# An antibody interface around an arginine of a Piscirickettsia DUF2835 protein

An arginine on one of the helices of the target, a DUF2835 family protein from Piscirickettsia, was the most distinctive residue of the site. The starting binder, an antibody Fv, surrounded it with acidic, aromatic and aliphatic side chains.

Target sequence: MPTTRFYLNLSYEQVMRYYQGQAEIVYVQDIYGRRVQFPANLLRQLVNRQGVYGLFEIEYSVDGKCIAVKKITP

Starting Fv: VH: QVQLQQPGAELVKPGASVKLSCKASGYTFTGYWMHWVKQRPGHGLEWIGEIDPKNGETNYNEKIQKKATLTADKSSSTAFMQLSSLTSEDSAVYYCAREGGLKLMAVWGAGTTVTVSS VL: DILLTQSPAILSVSPGERVSFSCRASQSVLMHLHWYQQRTNGSPRLLIKYASTLQSGIPSRFSGSGSGTDFTLSINSVESEDIANYYCQQDDSYPFTFGSGTKLEIK

The predicted pose of the binder on its target:
């Protein structure tokens, strides 16, 4: 399955703006500079009280839909 | 339009099991976690657990004697909760609720009233 | 478990009055506090998410405030359709918990 990697550097307050606001889609650039978007609910298990930080990998279906986001541990 | 359809009532005997359904429509079933909540008269609302219909991952309320098993069928867009070893304390309304944010129970079914006769 | 204490158990007000519902958490839940309305024979309806954000489709007379341990739901001009029970709920920590509710009555 196709994957790509991207960094997230979102404070707790920035993450909560997705869930408190109207925006439900996260927009980032991957490590190759390509635009990536995914539903904010894919961060569900990754959010902590400091926010969401680090390197992450997104997996796509063959249709190009986002199906998973996971943290890449160093 | 997001809808969660639940049967209105189930009558069961003590010691039996029942499998409650929650049929989802109007959205991509595998894109959102589903929660289950129990409401007894005089005891308020009690969170039972949650399931990710995409992969079957579950979290249960560990502070309550485990009565429930959560499953999901992607082909029918239906979440299920099986309740086992029923007693009169399990007589309640059981709701399913779709997640609509970070663990937020945003859309609710009408609930199934379970009556355990004894 | 995080205990949510709602007070008072019953609020009785006249139409058009402002009313406030209190919810106090036994420990901080940050902004992870939500408010639900439940009318007689109805299912819970989400009113306010994340302490203060009005859910889509909810009338603007509803508002929420607070963070940490002390939270308030307000109706700035009560209408007869607002007769219901109101619950707070937290999802900061497992297991998720609900307050015991406040019943709103109209005189």
């Amino acid at each position: 399955m196709p994957t790509t990697r991207f960094y997230l550097n979102l404070s707790y307050e920035q993450v909560m703006r997705y869930y408190q606001g109207q925006a439900e889609i996260v927009y980032v650039q991957d490590i190759y500079g390509r635009r990536v978007q995914f539903p904010a609910n894919l961060l569900r298990q990754l959010v902590n009280r400091q926010g969401v930080y680090g390197l992450f990998e997104i997996e796509y279906s063959v249709d190009g839909k986002c199906i998973a986001v996971k943290k890449i541990t160093p | 339009q997001v809808q969660l359809q639940q049967p209105g009532a189930e009558l069961v005997k003590p010691g039996a099991s029942v499998k409650l359904s929650c049929k989802a429509s109007g959205y991509t079933f595998t894109g959102y976690w589903m929660h289950w909540v129990k409401q007894r008269p005089g005891h308020g609302l009690e969170w039972i657990g949650e399931i990710d219909p995409k992969n079957g991952e579950t979290n249960y309320n560990e502070k309550i004697q485990k009565k429930a098993t959560l499953t999901a069928d992607k082909s029918s867009s239906t979440a299920f909760m099986q309740l086992s070893s029923l007693t009169s304390e399990d007589s309640a309304v059981y709701y399913c609720a779709r997640e609509g944010g970070l663990k937020l129970m945003a859309v609710w079914g009408a609930g199934t009233t379970v009556t355990v006769s004894s | 478990d995080i205990l949510l204490t709602q007070s008072p158990a019953i609020l009785s007000v006249s139409p058009g009055e402002r009313v406030s519902f209190s919810c106090r958490a036994s420990q901080s839940v940050l902004m992870h506090l939500h408010w639900y309305q439940q009318r007689t024979n109805g299912s819970p309806r989400l009113l306010i998410k994340y302490a203060s954000t009005l859910q889509s489709g909810i009338p603007s007379r509803f508002s929420g405030s607070g963070s940490g341990t002390d939270f308030t739901l307000s109706i700035n001009s009560v209408e007869s359709e607002d007769i219901a029970n109101y619950y707070c709920q937290q999802d900061d920590s497992y297991p998720f918990t609900f307050g015991s509710g406040t019943k709103l009555e109209i005189k």

All structures were predicted, and each effect came from comparing computed interfaces, not from measurement. Binder residues are marked HC (heavy chain) or LC (light chain) and numbered sequentially along each chain, without an antibody numbering scheme. Unmarked residues belong to the target. Each design was made from, and compared with, the best one so far, called the parent.

## The surroundings of Arg44 and Tyr12

In the starting model, that arginine, Arg44, formed salt bridges with HC Glu50 and HC Glu99 and lay against HC Trp33. The first design changed LC Tyr94 to Asn, at a CDR-L3 position that only grazed Arg44 and Gln45. The modelled interface deteriorated, and the Fv could no longer be placed reliably. So light a contact did not readily explain the loss, although the ring may have supported neighbouring loops.

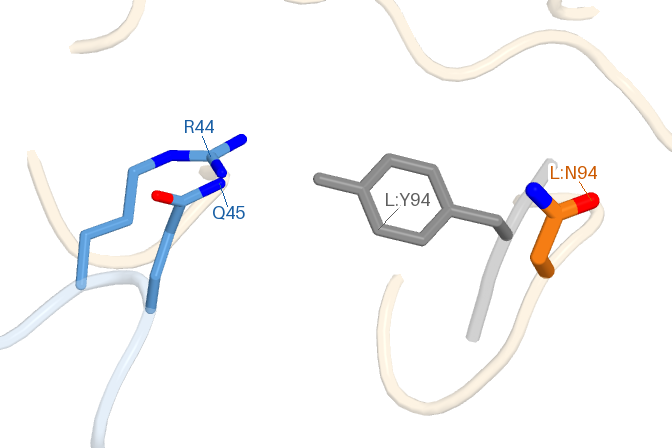
LC Tyr94 to Asn beside Arg44 and Gln45, with the old side chain in gray, the new one in orange and target residues in blue. Only one of the repeated predictions is pictured each time, with dashes for its possible hydrogen bonds; the discussion ignores those that don't recur across predictions.

The next design combined HC Leu102 to Thr, LC Leu30 to Tyr and LC Lys49 to Arg. HC Leu102, in CDR-H3, had nestled among Met16, Tyr19, Arg44 and Val47. LC Leu30 had rested on Tyr12 and Arg49, while the framework residue LC Lys49 had skimmed Tyr19, Gln20 and Gly21. The combination was expected to reduce affinity greatly, and it yielded no dependable pose. A short, polar threonine plausibly filled the largely hydrophobic hollow poorly, but its effect was not isolated.

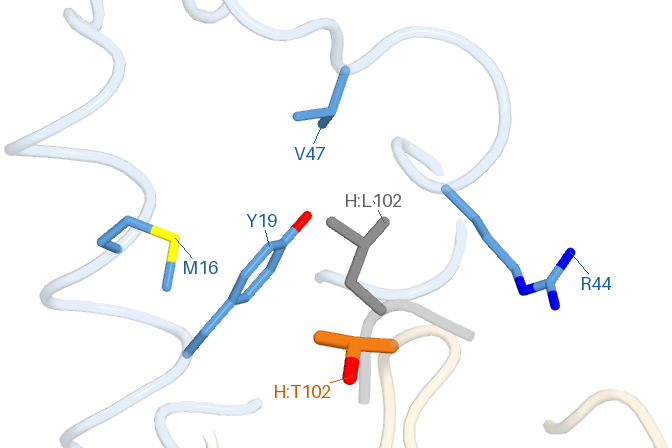
HC Leu102 to Thr, shown with Met16, Tyr19, Arg44 and Val47.

HC Gly101 to Asn was then tested with LC Leu30 to Met and LC His32 to Phe. The glycine had lain at the fringe of Tyr19 and Asn41, and the leucine against Tyr12 and Arg49. The histidine had hydrogen-bonded to Tyr12 and packed against it and Met16. The modelled interface deteriorated sharply, leaving the binding mode uncertain. Phenylalanine could not have kept the side-chain hydrogen bond, and losing glycine may have constrained CDR-H3.

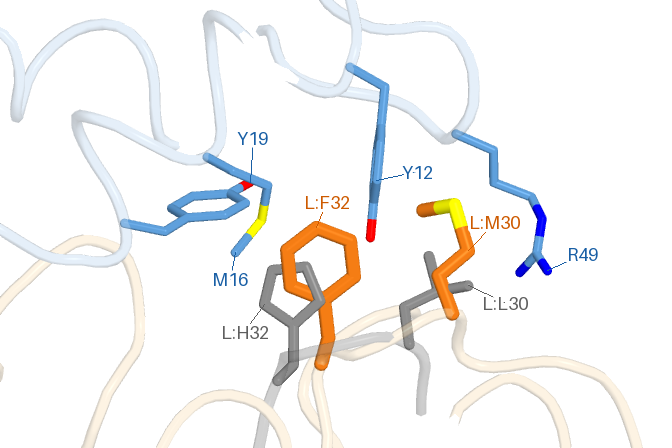
LC His32 to Phe and LC Leu30 to Met, with Tyr12, Met16, Tyr19 and Arg49.

Another design brought together HC Glu50 to His, LC Leu30 to Val and LC Tyr50 to Trp. These replaced a salt-bridge partner of Arg44, the leucine on Tyr12 and Arg49, and a CDR-L2 ring that covered Met16, Tyr19 and Gln20. A large reduction in affinity was predicted, with no trustworthy placement of the Fv. Removing a negative charge beside Arg44 was one likely cause, though the smaller valine or bulkier tryptophan could also have contributed.

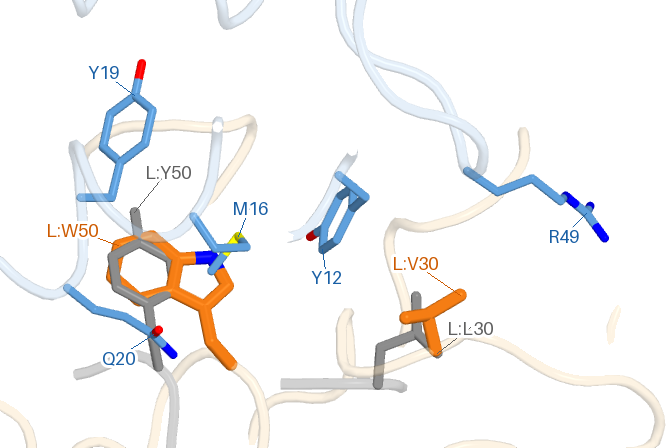
LC Tyr50 to Trp and LC Leu30 to Val, with Tyr12, Met16, Tyr19, Gln20 and Arg49.

## The heavy-chain loops

HC Leu102 to Met altered only the residue seated among Met16, Tyr19, Arg44 and Val47. The modelled interface improved, and this design became the parent. Methionine kept Tyr19 and Arg44, exchanged Met16 and Val47 for Tyr18, Ala40 and Leu43, and made a main-chain hydrogen bond with Tyr19. LC His32 and LC Tyr50 also gained contacts with Tyr19, and LC Tyr94 bonded to Gln45. The flexible, unbranched side chain apparently reached further across the hollow while remaining hydrophobic.

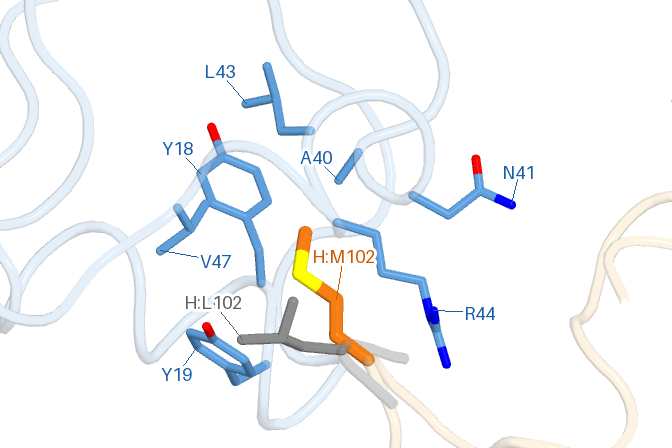
HC Leu102 to Met among Tyr18, Tyr19, Ala40, Asn41, Leu43, Arg44 and Val47.

In CDR-H1, HC Gly31 to Ile added a side chain where only a backbone hydrogen bond to Asn41 had existed. This was expected to reduce affinity. The isoleucine kept that bond and packed on Pro39 and Leu42, but the pose shifted, and HC Met102 lost Tyr18, Ala40 and its main-chain bond with Tyr19. The new packing seemed to come at the expense of the methionine's fit.

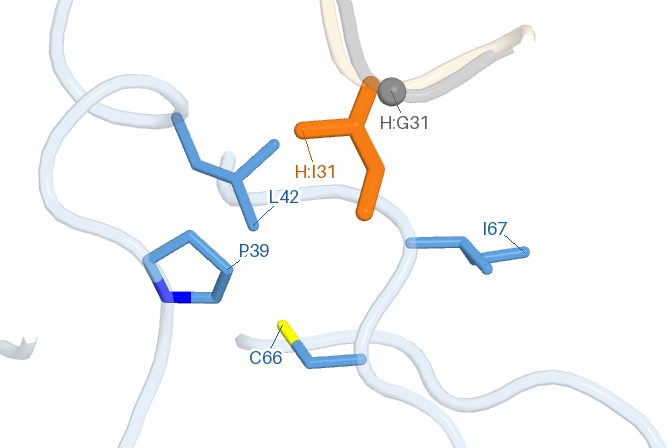
HC Gly31 to Ile near Pro39, Leu42, Cys66 and Ile67, with the old binder laid onto the new pose.

HC Asn55 to Lys changed a CDR-H2 residue that had no consistent contact with the target. The modelled interface deteriorated severely, and no reliable pose emerged. Contacts offered no explanation, although a positive charge next to HC Lys54 may have disturbed the loop.

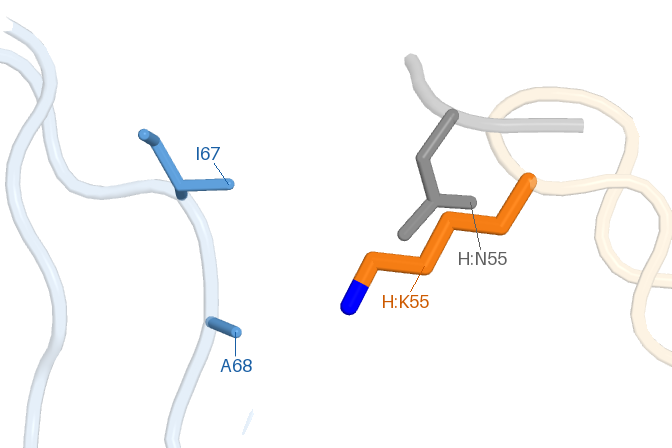
HC Asn55 to Lys, with Ile67 and Ala68.

HC Ala106 to Gly, near the base of CDR-H3, likewise involved a residue without a stable target contact. Predicted affinity fell steeply, and the position of the Fv became uncertain. Any effect was presumably indirect, perhaps through added flexibility in the loop that met Arg44.

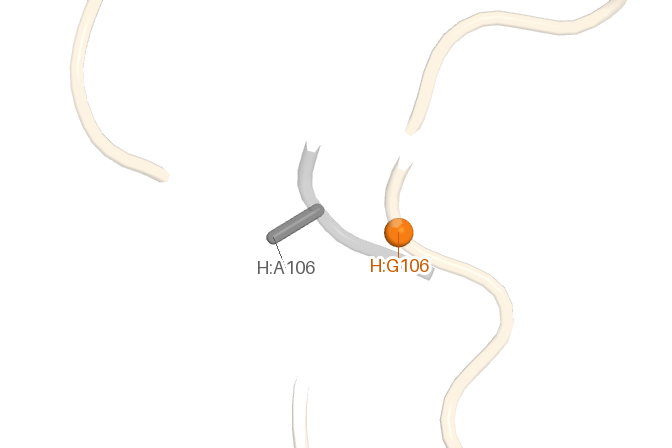
HC Ala106 to Gly, with no target residue close enough to be drawn.

## The light-chain contacts with Tyr12, Gln20 and Gln45

LC His32 to Gln replaced a ring that, in this parent, hydrogen-bonded to Tyr12 and packed on it and Tyr19. The modelled interface deteriorated. The Fv adopted a different pose, in which the glutamine lay against Asn48 and bonded to the backbone of Arg49. With HC Met102 present, the histidine's contact with Tyr19 may have helped to hold the orientation.

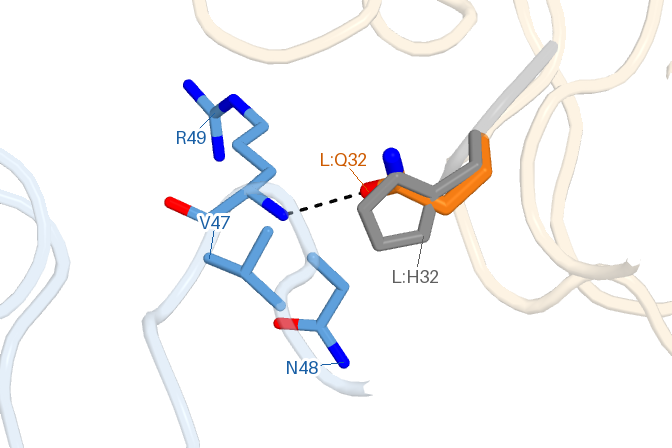
LC His32 to Gln near Val47, Asn48 and Arg49, with the old binder laid onto the new pose.

LC Thr53 to Ala was paired with LC Tyr94 to His. The threonine now barely reached Gln20, whereas the tyrosine hydrogen-bonded to Arg44 and Gln45. Together the replacements were expected to reduce affinity. Neither new residue held a steady contact, and the likelier cost was that the shorter histidine could not reproduce the tyrosine's bonds.

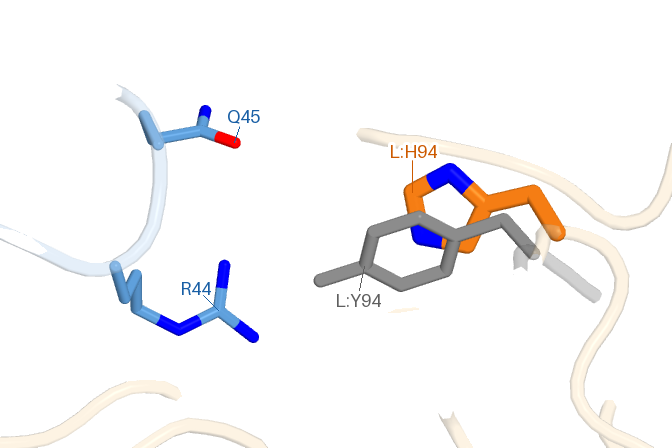
LC Tyr94 to His beside Arg44 and Gln45.

## CDR-H3 and the loops that flank it

One design joined HC Gly31 to Ile, HC Met102 to Leu and LC Thr53 to Ala. The glycine's backbone had bonded to Asn41, the methionine had contacted Tyr18, Tyr19, Ala40, Leu43 and Arg44, and the threonine had brushed Gln20. This set was expected to enhance affinity, and it was carried forward as the parent.

HC Ile31 packed on Pro39 and Leu42, and LC Ala53 on Gln20. The restored HC Leu102 lay against Tyr19 and Val47 and bonded through its backbone to Asn41, which also engaged HC Tyr32 and HC Glu99. LC Lys49 gained a bond to the backbone of Gly21, while the light-chain contacts that had arrived with methionine disappeared. Since HC Ile31 alone had been unfavourable beside HC Met102, its value apparently depended on the accompanying replacements.

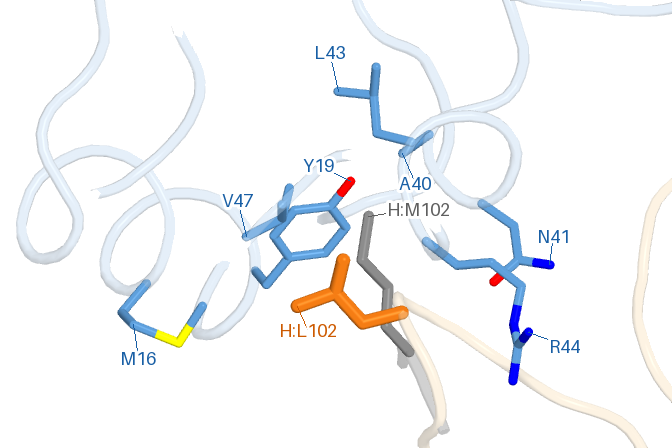
HC Met102 to Leu among Met16, Tyr19, Ala40, Asn41, Leu43, Arg44 and Val47.

HC Met105 to Ile and LC His32 to Gln were then introduced together. The methionine had made no steady target contact, and the histidine had bonded to Tyr12 while packing on it and Met16. The modelled interface improved, making this design the parent. Glutamine retained the Tyr12 bond and the Met16 contact, LC Met31 gained packing on Tyr12, and HC Leu102 reached Leu43 and Arg44, although HC Trp33 lost Gln45. HC Ile105 stayed clear of the target but may have reshaped CDR-H3. The contrast with the earlier glutamine design suggested a dependence on context, and neither replacement could be credited alone.

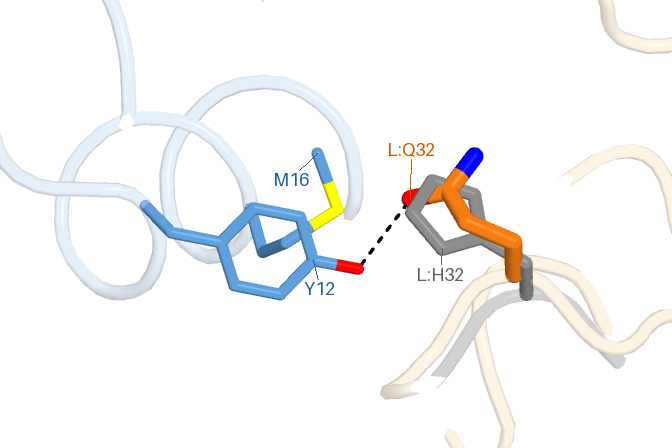
LC His32 to Gln beside Tyr12 and Met16.

## The side chains facing the helices

LC Leu30 to Phe, LC Tyr50 to Phe and LC Tyr94 to Phe formed the next design. The leucine had packed on Tyr12 and Arg49, LC Tyr50 had covered Met16, Tyr19 and Gln20, and LC Tyr94 had just touched Arg44. Affinity was expected to drop substantially, and no convincing pose was found. The missing hydroxyl groups or the extra bulk in CDR-L1 could have been responsible.

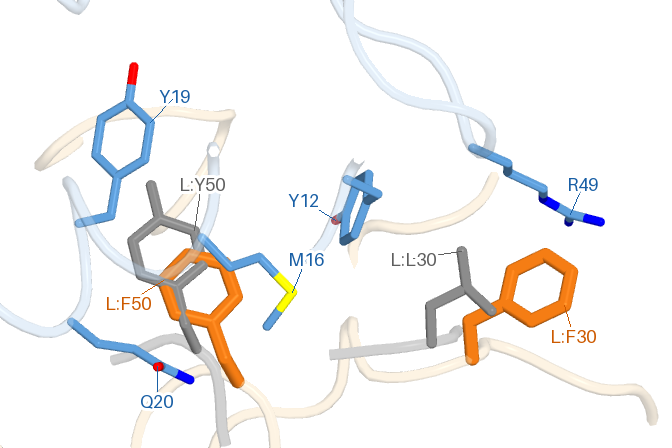
LC Tyr50 to Phe and LC Leu30 to Phe, with Tyr12, Met16, Tyr19, Gln20 and Arg49.

HC Leu102 to Ile and HC Lys103 to Arg altered adjacent CDR-H3 residues. The leucine had contacted Tyr19, Leu43, Arg44 and Val47 and bonded to Asn41, and the lysine had lain along Arg44. Despite their conservative chemistry, the modelled interface deteriorated markedly. Isoleucine reached Val15 and Met16 but lost Leu43 and the Asn41 bond, while HC Arg103 bonded to the backbone of Arg44. LC Lys49 also lost its bond to Gly21. Branching close to the backbone may have misaligned the loop, or the larger cationic group may have suited Arg44 poorly.

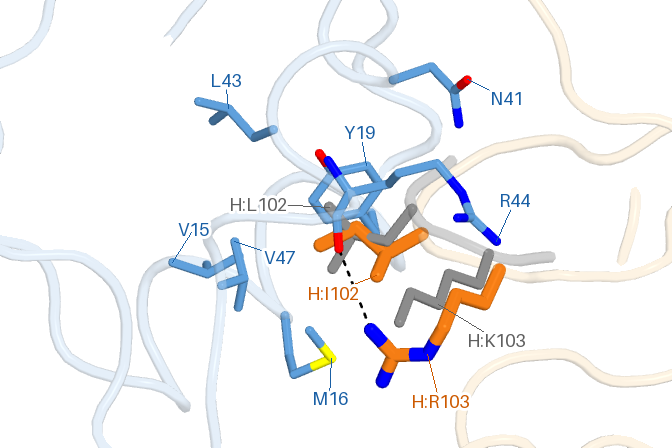
HC Leu102 to Ile and HC Lys103 to Arg, with Val15, Met16, Tyr19, Asn41, Leu43, Arg44 and Val47.

HC Lys54 to Val removed a residue that hydrogen-bonded to the backbone of Ile67, and LC Leu30 to Phe enlarged the one on Tyr12 and Arg49. The pair was expected to reduce affinity considerably. Phenylalanine kept both contacts, but valine scarcely met Ile67. HC Leu102 lost Asn41 and Leu43, and LC Met31 lost its packing on Tyr12. Changes at opposite edges thus seemed to loosen the centre.

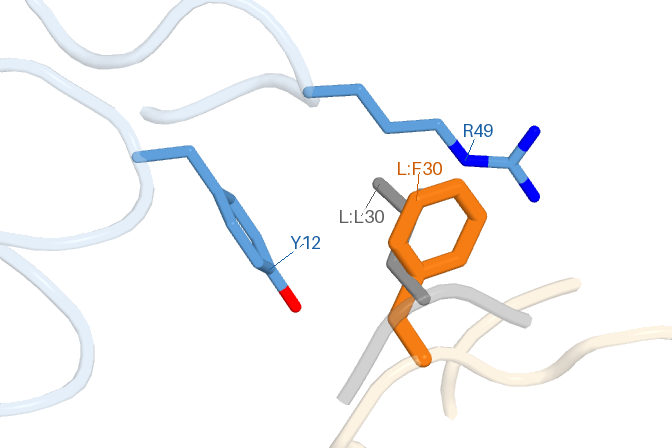
LC Leu30 to Phe against Tyr12 and Arg49.

HC Glu57 to His, at the margin of Gln45, was combined with LC Tyr50 to Met, which replaced the ring over Met16, Tyr19 and Gln20. The modelled interface deteriorated greatly. Histidine made no lasting contact, and methionine kept Met16 and Gln20 but not Tyr19. HC Leu102 moved from Leu43 and Arg44 towards Met16, and HC Gly101 lost its bond to Asn41. The aromatic contact with Tyr19 probably mattered, though the lost negative charge may have too.

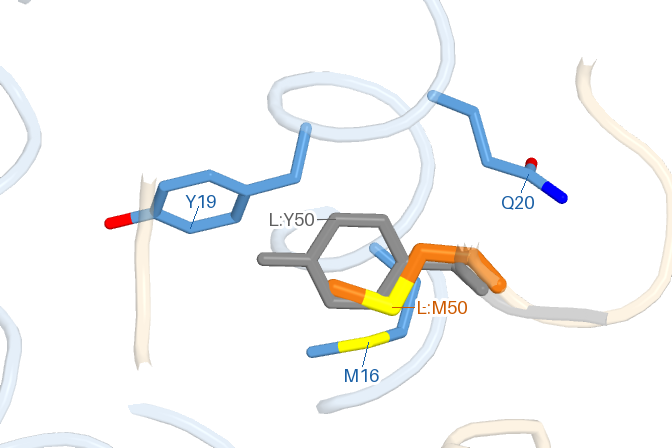
LC Tyr50 to Met, with Met16, Tyr19 and Gln20.

## The interface as a whole

The best design carried HC Gly31 to Ile, HC Met105 to Ile, LC His32 to Gln and LC Thr53 to Ala. Its interface was predicted with confidence and ranked far above the starting one.

Final Fv: VH: QVQLQQPGAELVKPGASVKLSCKASGYTFTIYWMHWVKQRPGHGLEWIGEIDPKNGETNYNEKIQKKATLTADKSSSTAFMQLSSLTSEDSAVYYCAREGGLKLIAVWGAGTTVTVSS VL: DILLTQSPAILSVSPGERVSFSCRASQSVLMQLHWYQQRTNGSPRLLIKYASALQSGIPSRFSGSGSGTDFTLSINSVESEDIANYYCQQDDSYPFTFGSGTKLEIK

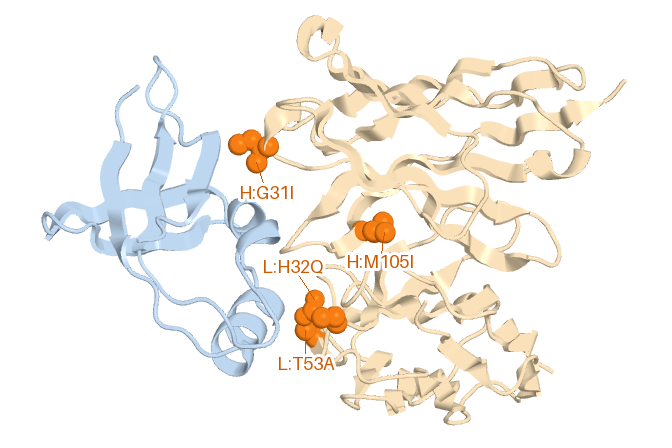
The final complex, with the target in pale blue, the binder in pale orange and side chains that differ from the start as orange spheres.

The predictions favoured enclosing Arg44 with the carboxylates of HC Glu50 and HC Glu99, the ring of HC Trp33 and the side chain of HC Lys103. The hollow between Tyr19, Leu43 and Val47 suited leucine or methionine at HC 102, with leucine preferred in the design that added HC Ile31 against Pro39 and LC Ala53 against Gln20. Asn41 took hydrogen bonds from CDR-H3, and the backbone of Ile67 one from HC Lys54. On the light-chain side, the models favoured tyrosine at LC 50 over Met16, Tyr19 and Gln20, and a hydrogen-bonding residue at LC 32 for Tyr12. Arg49 was met by LC Leu30 and the negative charge of LC Asp92.

The predictions argued against asparagine at LC 94, lysine at HC 55 and glycine at HC 106, however peripheral these positions looked. On weaker evidence from combined replacements, they also disfavoured threonine or isoleucine at HC 102, removing acidic residues near Arg44, and replacing LC Leu30 or LC Tyr50. HC Ile31 and LC Gln32 were favoured only in combination, and each was unfavourable when added alone to the parent bearing HC Met102.